Designing a nanobody against a Bacteroidota RNA-binding protein

The surface this nanobody covers on its target, an RNA-binding protein from Bacteroidota, takes in parts of two helices, a short strand and the neighbouring loops. It mixes hydrophobic side chains with several aspartates. All structures here are computer models, and all binding outcomes are predictions drawn from them, not measurements.

Target sequence: MYYYVLSDSVIVTMNILVSNLSANIIADDLVTLFSVYGSVSFAAIVRDKKSGRSKGRAFLEMPHDAQGEQAILALNHSLLDGMEMLVQEIIYKPGEFNN

Starting nanobody: EVQLLESGGGLVQPGGSLRLSCAASGRTSLIYATGWFRQAPGKGREFVATIVWSDGSTYYGDSVKGRFTISRDNSKNTAYLQMNSLRAEDTAVYYCAASLIHMSTMSDEKVYVYWGQGTQVTVSS

Numbering runs sequentially along each chain, without an antibody numbering scheme. Substitutions are always in the binder, where positions 27 to 32 lie in the CDR1 loop and 100 to 114 in CDR3. Each mutant is built on and compared with the running best, initially the starting nanobody.

1. Binder Leu100 rests on target Leu33, Ile101 on target Leu33, Ser78, Leu79 and Leu80, and Tyr114 on target Thr32. Can you tell whether p.Leu100Val, p.Ile101Val and p.Tyr114Lys together improve or worsen binding? Prediction: They worsen it greatly. Val100 touches target Leu80 instead, Val101 keeps only Leu33 and Leu80, and Lys114 stays on Thr32. The shorter valines may cover this hydrophobic patch less well.

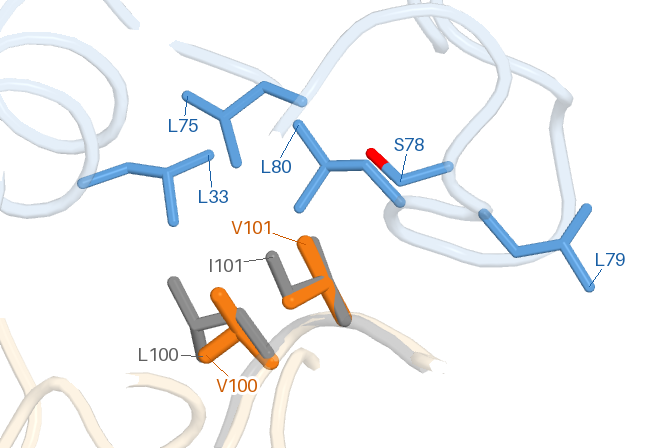
Positions of p.Ile101Val and p.Leu100Val near target Leu33 and Leu80, with old side chains gray, new ones orange and target residues blue. Throughout, dashed lines are the polar contacts of just the one model drawn; only those that persist from model to model count as bonds in the text.

2. Binder Leu30 lies against target Ile25 and Asp81, and Val113 against target Thr32 and Leu33. If we introduce p.Leu30Met and p.Val113Ile, should we expect the binder to improve? Prediction: No, expect a steep decline. The model no longer places the nanobody reliably, so there are no new contacts to explain why such conservative changes cost so much.

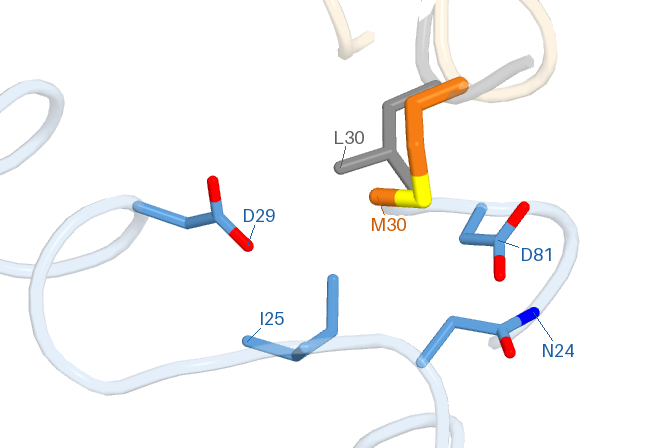
The p.Leu30Met site with target Asn24, Ile25, Asp29 and Asp81.

3. Binder Ile101 spans target Leu33 and the Ser78 to Leu80 strand, while His102 only grazes target Ser78 and Leu79. What do p.Ile101Leu and p.His102Glu do to the strength of the complex? Prediction: They weaken it. Glu102 lies against target Leu79 and forms a backbone-to-backbone hydrogen bond with it, but Leu101 misses that residue, and binder Met103 leaves target Ala74. Those losses, or extra negative charge facing an acidic target, may outweigh the gain.

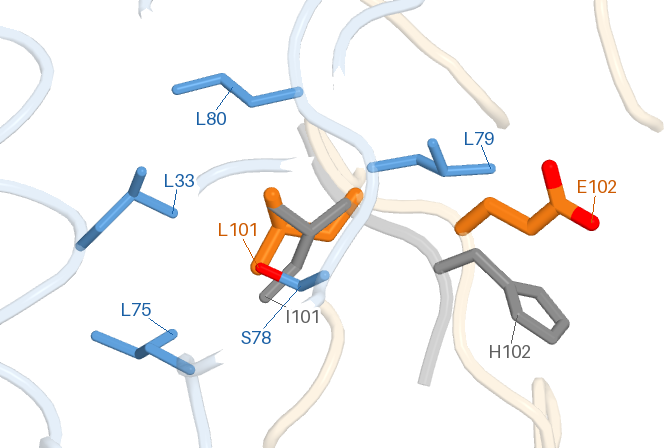
Substitutions p.Ile101Leu and p.His102Glu beside target Leu33, Ser78, Leu79 and Leu80.

4. Binder Leu30 contacts target Ile25 and Asp81, and Leu100 contacts target Leu33. Does combining p.Leu30Met with p.Leu100Tyr improve binding? Prediction: No, it makes binding much worse. Met30 keeps both partners, but Tyr100 trades target Leu33 for Asp29 and Thr32. Binder Ile101 loses target Ser78, although Tyr114 gains a hydrogen bond to target Thr32. The bulky ring may fit poorly among the target's leucines.

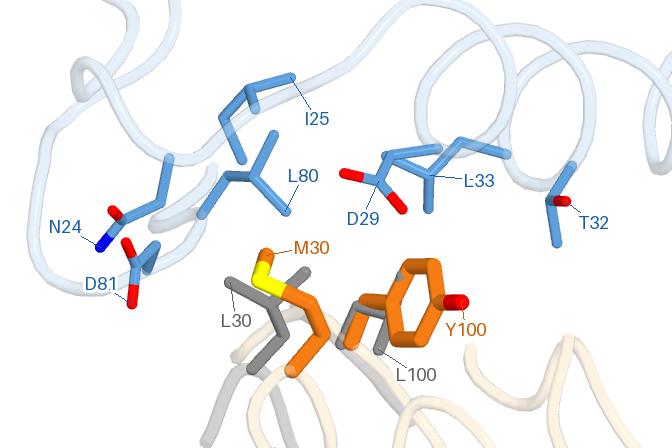
Substitutions p.Leu100Tyr and p.Leu30Met with target Ile25, Asp29, Thr32, Leu33 and Asp81.

5. Binder Arg27 forms a salt bridge with target Asp29, hydrogen-bonds to the Asn24 backbone and leans on Ile26. Binder Val113 and Tyr114 share target Thr32, with Val113 also on Leu33. Do p.Arg27Asp, p.Val113His and p.Tyr114Phe improve or worsen binding? Prediction: They worsen it sharply. No dependable binding orientation emerges. One likely contributor is the charge reversal, which would turn attraction to target Asp29 into repulsion.

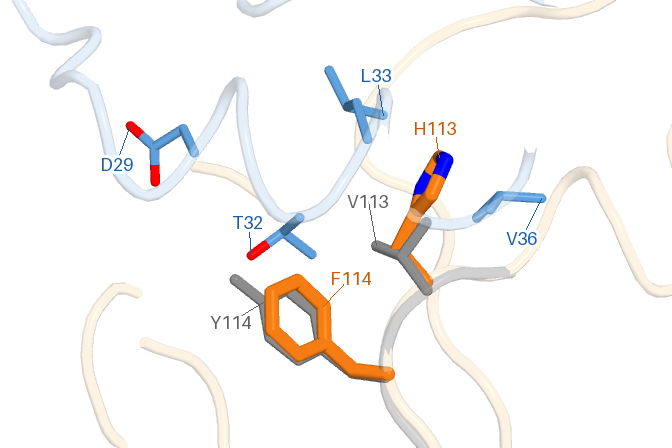
Substitutions p.Val113His and p.Tyr114Phe, overlaid on the running best's pose, with target Thr32, Leu33 and Val36.

6. Binder Arg27 engages target Asn24, Ile26 and Asp29, binder Ser29 brushes target Asp81, and Lys110 rests on target Val36. With p.Arg27Ile, p.Ser29Lys and p.Lys110Asn, should we expect improvement? Prediction: No, expect a large decline. The nanobody's placement becomes uncertain. Isoleucine cannot form arginine's salt bridge, and a lysine two positions along does not appear to compensate.

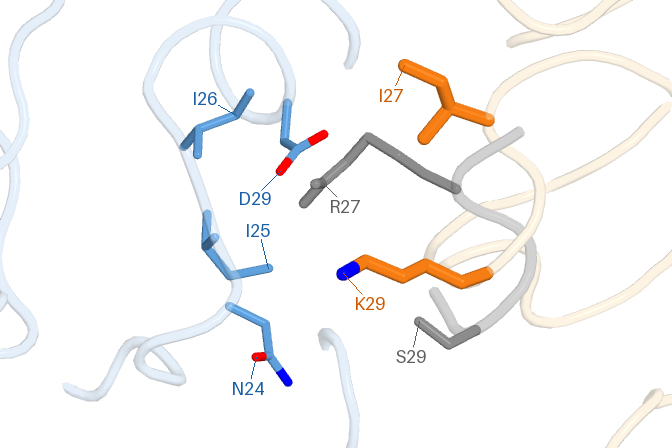
Substitutions p.Arg27Ile and p.Ser29Lys beside target Asn24, Ile25, Ile26 and Asp29.

7. Binder Leu100 touches target Leu33, whereas Asp108 has no consistent partner on the target. What do p.Leu100Ile and p.Asp108Gly do to the strength of the complex? Prediction: They strengthen it, and this mutant becomes the running best. Ile100 reaches both target Leu33 and Leu80, and binder His102 settles against target Leu79. Gly108 makes no steady contact either. Isoleucine's branching may suit the patch, or removing a charge and loosening the loop may help; the credit cannot be divided.

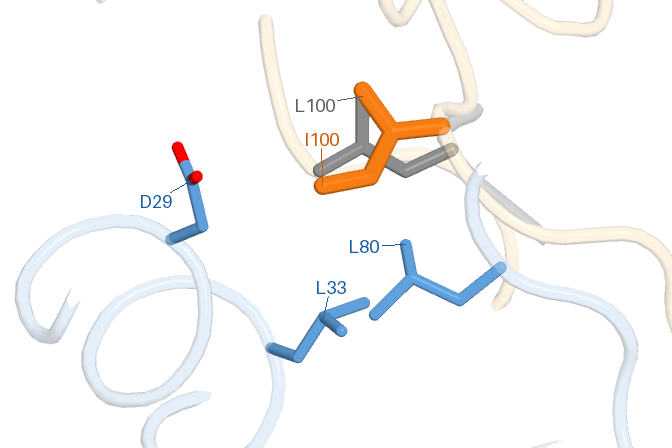
The p.Leu100Ile site with target Asp29, Leu33 and Leu80.

8. Binder His102 now lies along target Leu79, their backbones joined by a hydrogen bond. Does p.His102Lys improve binding? Prediction: Yes, and the lysine is carried forward in a new running best. Lys102 makes the same contacts, so they do not explain the gain. Its positive charge may suit the acidic target, while its long hydrocarbon stem can still lie against leucine.

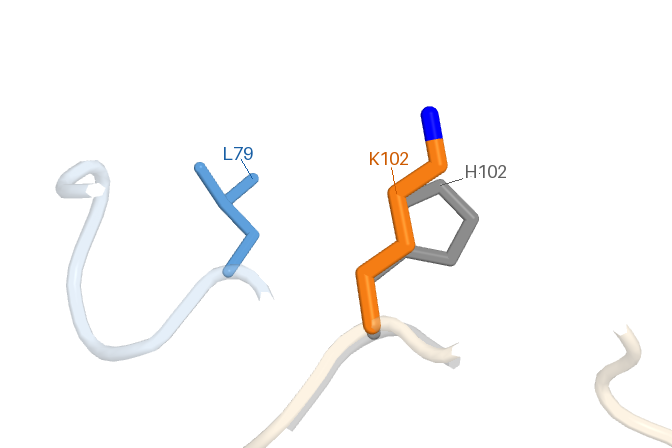
The p.His102Lys site beside target Leu79.

9. Binder Ile100 contacts target Leu33 and Leu80, Lys102 follows target Leu79, and Lys110 touches target Val36. Can you tell whether p.Ile100Leu, p.Lys102Tyr and p.Lys110Arg improve or worsen binding? Prediction: They worsen it substantially. Leu100 loses target Leu80, and Tyr102 keeps the backbone bond but no longer nestles against Leu79. Arg110 adds target Tyr37, which apparently cannot offset the looser fit along the strand.

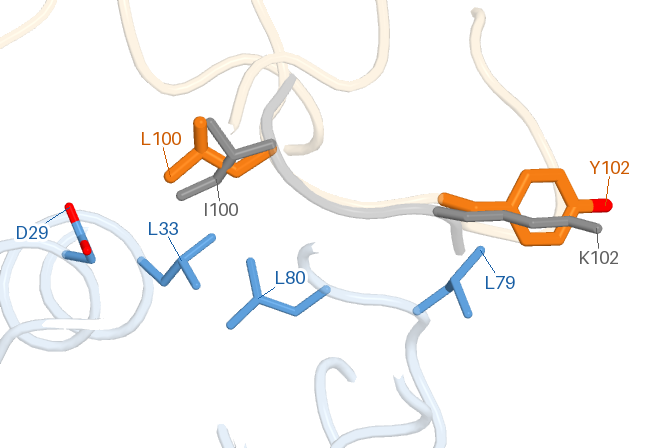
Substitutions p.Ile100Leu and p.Lys102Tyr with target Leu33, Leu79 and Leu80.

10. Binder Leu30 sits on target Ile25 and Asp81, Ile101 on target Leu33 and Leu80, and Lys110 on target Val36. If we introduce p.Leu30Gln, p.Ile101Val and p.Lys110Gln, should the binder improve? Prediction: No, expect a major decline. The nanobody shifts: Gln30 hydrogen-bonds to target Asp29, Val101 swaps target Leu80 for Ser78, Gln110 has no steady partner, and binder Ile100 leaves target Leu33. One hydrogen bond seems a poor exchange for this hydrophobic contact.

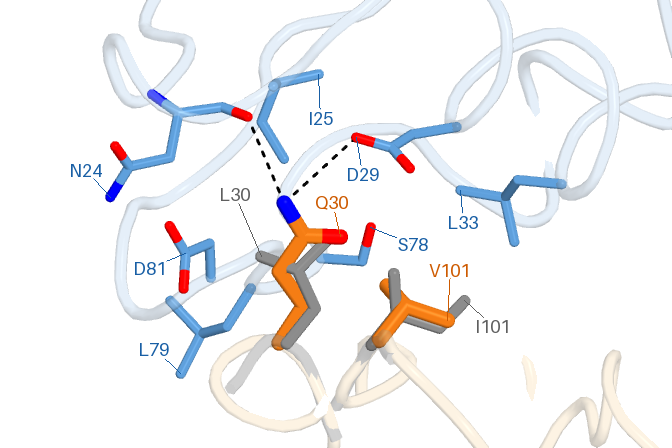
Substitutions p.Ile101Val and p.Leu30Gln with target Ile25, Asp29, Leu33, Ser78 and Asp81.

11. Binder Ile101 touches target Leu33 and Leu80, Met103 touches target Ala74, and Val113 touches target Thr32 and Leu33. What do p.Ile101Thr, p.Met103Arg and p.Val113Ala do to the complex? Prediction: They strengthen it, and all three enter the running best. Thr101 keeps both leucines, Arg103 hydrogen-bonds to target Tyr37, and Ala113 retains only Thr32. Binder Lys110 gains a backbone hydrogen bond to target Tyr37, and Arg27 presses against target Asp29, though Ile100 loses target Leu33. Smaller side chains may let the loop settle into these new bonds, but no substitution is tested separately.

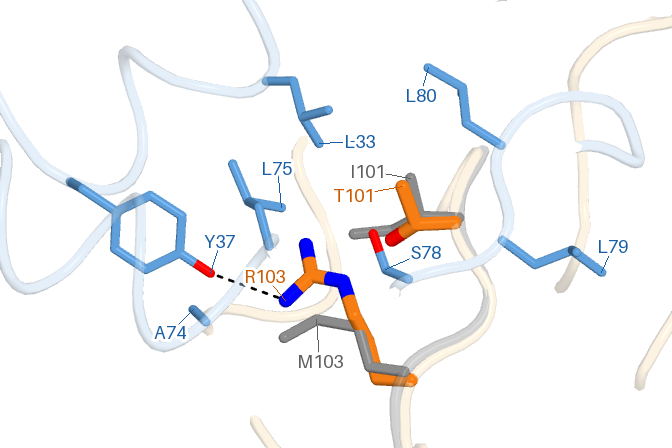
Substitutions p.Ile101Thr and p.Met103Arg with target Leu33, Tyr37, Ala74 and Leu80.

12. Binder Lys102 pairs with target Leu79, Arg103 bonds to target Tyr37, and Ala113 touches target Thr32. Do p.Lys102Leu, p.Arg103Phe and p.Ala113Gln improve binding? Prediction: No, they make it far worse. Leu102 hardly reaches target Leu79, Phe103 moves to Ala74 and Leu75, and Gln113 spreads over Thr32, Leu33 and Val36. Binder Thr101 abandons target Leu33 and Leu80 for hydrogen bonds to Ser78 and Leu79. The new contacts seem unable to replace those lost, and two positive charges disappear as well.

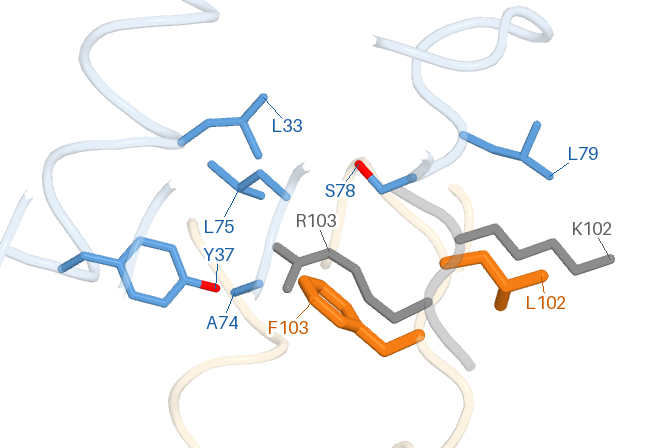
Substitutions p.Arg103Phe and p.Lys102Leu with target Tyr37, Ala74, Leu75 and Leu79.

13. Binder Ile100 rests on target Leu80 and Ala113 on target Thr32, while Lys110 contacts target Val36 and Tyr37, with a backbone bond to the latter. Do p.Ile100Leu, p.Lys110Arg and p.Ala113Val improve or worsen binding? Prediction: They worsen it greatly. Val113 regains target Leu33, but Leu100 only skims Leu79 to Asp81, and Arg110 has no steady contact. CDR3 probably sits less snugly, although each substitution preserves the general chemistry.

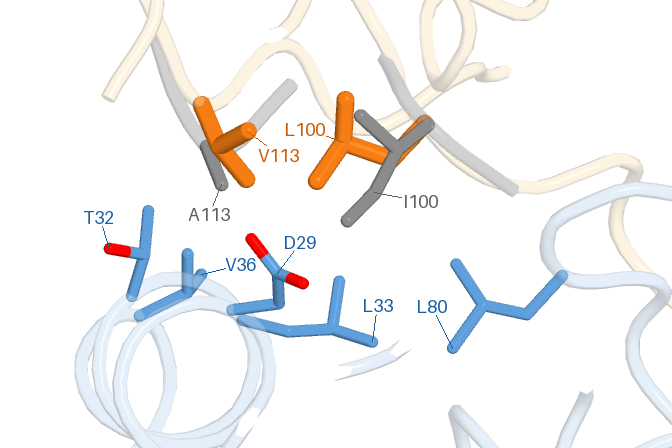
Substitutions p.Ile100Leu and p.Ala113Val with target Thr32, Leu33, Val36 and Leu80.

14. Binder Arg27 holds target Asn24, Ile26 and Asp29, Thr101 meets target Leu33 and Leu80, and Lys102 follows target Leu79. Should we expect improvement from p.Arg27Asn, p.Thr101Trp and p.Lys102Leu? Prediction: No, expect a steep decline. The model finds no convincing arrangement. Asparagine cannot make the salt bridge, and tryptophan may be too large for threonine's niche.

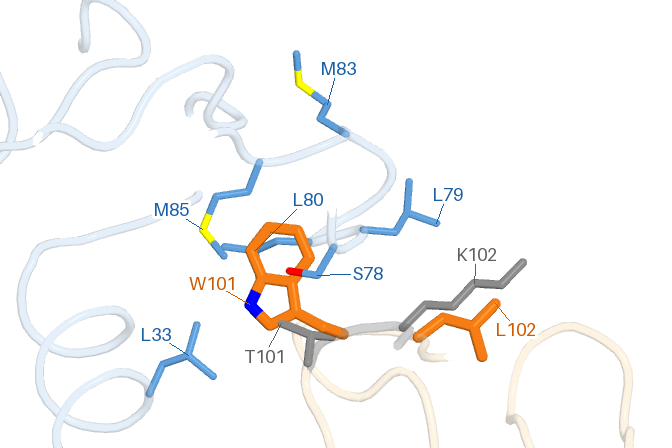
Substitutions p.Thr101Trp and p.Lys102Leu, overlaid on the running best's pose, with target Leu33, Ser78, Leu79 and Leu80.

15. Binder Ser29 grazes target Asn24 and Asp81, Ile100 touches target Leu80, and Lys110 engages target Val36 and Tyr37. What do p.Ser29Gly, p.Ile100Pro and p.Lys110Ala do to the strength of the complex? Prediction: They weaken it. Gly29 still brushes target Asp81 and Pro100 reaches Leu33 and Leu80, but Ala110 keeps only the backbone bond to Tyr37. Binder Leu30 trades target Ile25 for Asp29, and Ala113 leaves target Thr32. Reduced coverage of the helix may be responsible.

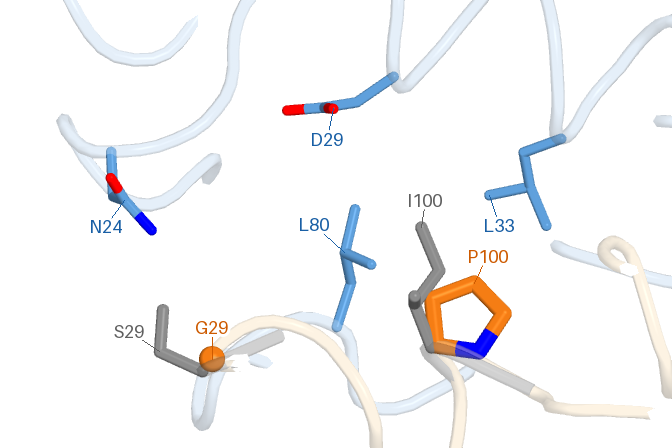
Substitutions p.Ile100Pro and p.Ser29Gly with target Asn24, Asp29, Leu33 and Leu80.

16. Binder Ala113 sits against Thr32 on a target helix. Does p.Ala113Lys improve binding? Prediction: No, it makes binding much worse. This change alone leaves the nanobody without a reliable position. A long, charged side chain probably lacks room here, so positive charge is not welcome everywhere on this acidic target.

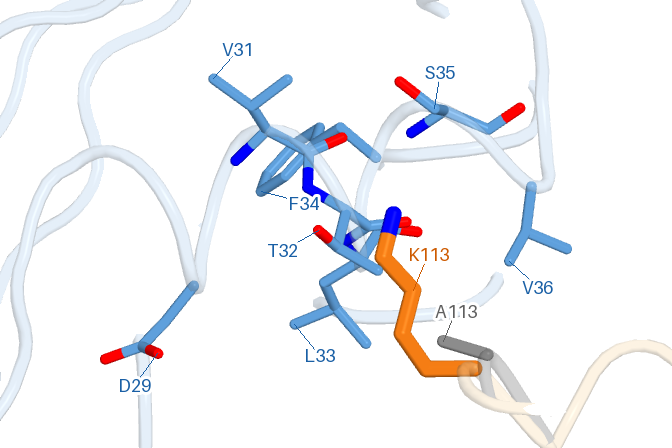
Substitution p.Ala113Lys, overlaid on the running best's pose, with target Thr32, Leu33 and Val36.

17. Binder Arg27 bonds to the target's Asn24 backbone, lies against Ile26 and Asp29, and pairs its charge with Asp29. Can you tell whether p.Arg27Ser improves or worsens binding? Prediction: It worsens it sharply. The model cannot settle on a complex. With nothing else changed, the loss belongs to this position, probably because serine has neither arginine's reach nor its charge.

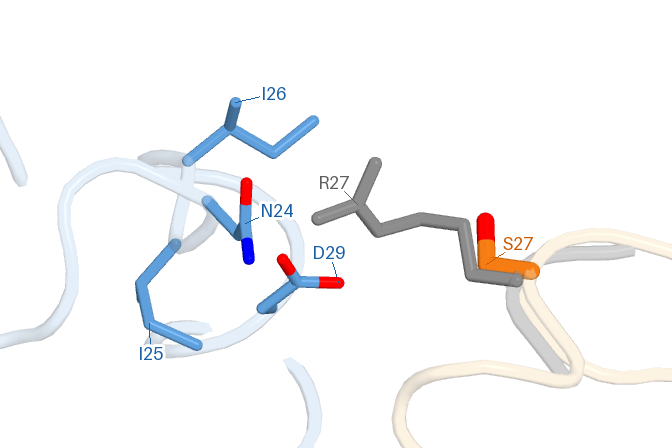
The p.Arg27Ser site with target Asn24, Ile25, Ile26 and Asp29.

18. Binder Arg27 contacts target Asn24, Ile26 and Asp29, and Leu30 contacts target Ile25 and Asp81. If we introduce p.Arg27Lys and p.Leu30Ile, should we expect the binder to improve? Prediction: No, expect a decline. Lys27 preserves the salt bridge and the hydrogen bond to target Asn24 but loses Ile26, while Ile30 loses target Ile25. The charge seems enough to maintain the arrangement, though with a poorer fit against the target loop.

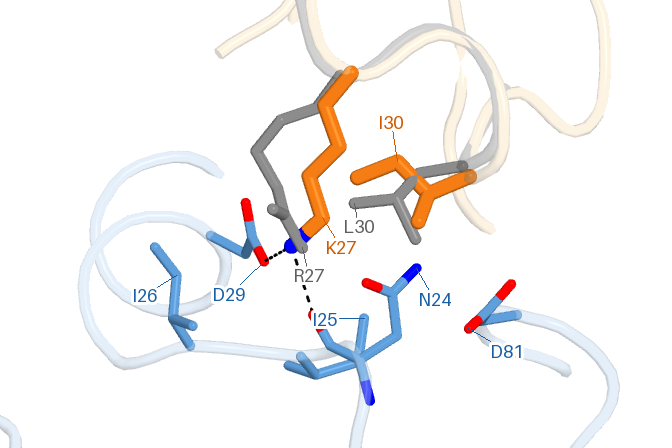
Substitutions p.Arg27Lys and p.Leu30Ile with target Asn24, Ile25, Ile26, Asp29 and Asp81.

19. Binder Lys102 pairs with target Leu79, Lys110 covers target Val36 and Tyr37, and Tyr114 rests on target Thr32. What do p.Lys102Leu, p.Lys110Asp and p.Tyr114Gln do to the complex? Prediction: They weaken it. Leu102 keeps the same contacts, Asp110 adds a hydrogen bond to target Tyr37 but loses Val36, and Gln114 scarcely meets Thr32. Binder Tyr32 gains target Leu79, Leu80 and Gly82, while Thr101 loses target Leu80. Thinner helix contact and a more negative charge could both contribute.

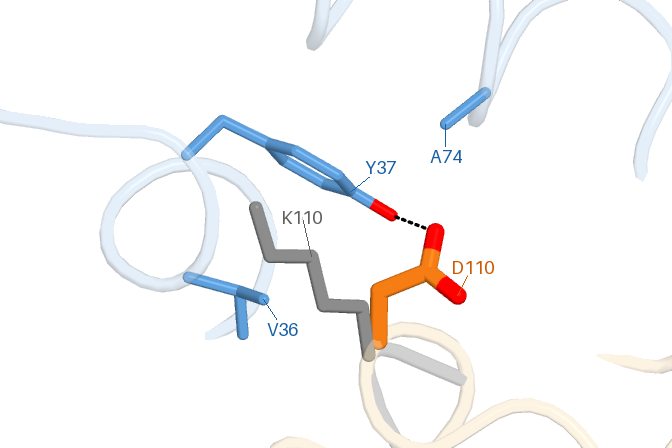
The p.Lys110Asp site with target Val36, Tyr37 and Ala74.

The overall best is mutant 11, which carries p.Leu100Ile, p.Ile101Thr, p.His102Lys, p.Met103Arg, p.Asp108Gly and p.Val113Ala. It is predicted to bind far better than the starting nanobody, and its interface is modelled with confidence.

Final nanobody: EVQLLESGGGLVQPGGSLRLSCAASGRTSLIYATGWFRQAPGKGREFVATIVWSDGSTYYGDSVKGRFTISRDNSKNTAYLQMNSLRAEDTAVYYCAASITKRSTMSGEKVYAYWGQGTQVTVSS

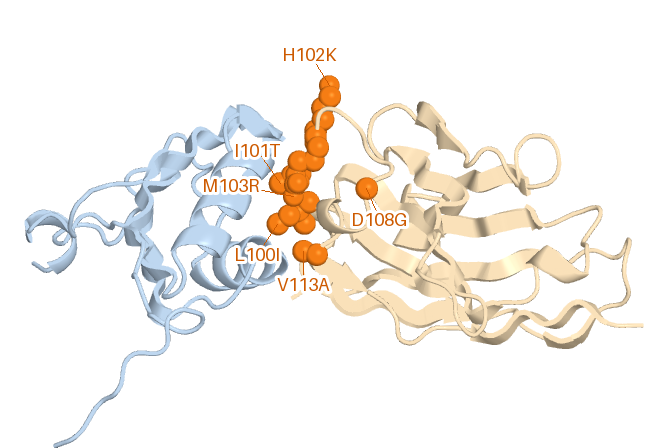
The whole final complex, with the target pale blue, the binder pale orange and side chains that differ from the start as orange spheres.

What does this target want from a binder? In CDR1, the predictions favor arginine at 27, reaching target Asp29 and the Asn24 backbone. Only lysine, among the alternatives tried, preserves a reliable complex. They also favor keeping Leu30 against target Ile25 and Asp81, although it is never changed alone.

In CDR3, they favor compact, branched side chains, Ile100 and Thr101, over the patch formed by target Leu33 and Leu80, followed by Lys102 along target Leu79. Binder Arg103 and Lys110 supply hydrogen bonds to target Tyr37, with the lysine also covering Val36. A small Ala113 and the ring of Tyr114 meet target Thr32. Single substitutions support the choices at 27, 102 and 113; the rest are inferred from combinations.

The predictions argue against losing the positive charge at 27, placing large rings at 100 or 101, lengthening the side chain at 113, or introducing acidic residues at the interface. They also discourage assuming that similar side chains are interchangeable, or that an extra contact makes up for a disturbed fit elsewhere.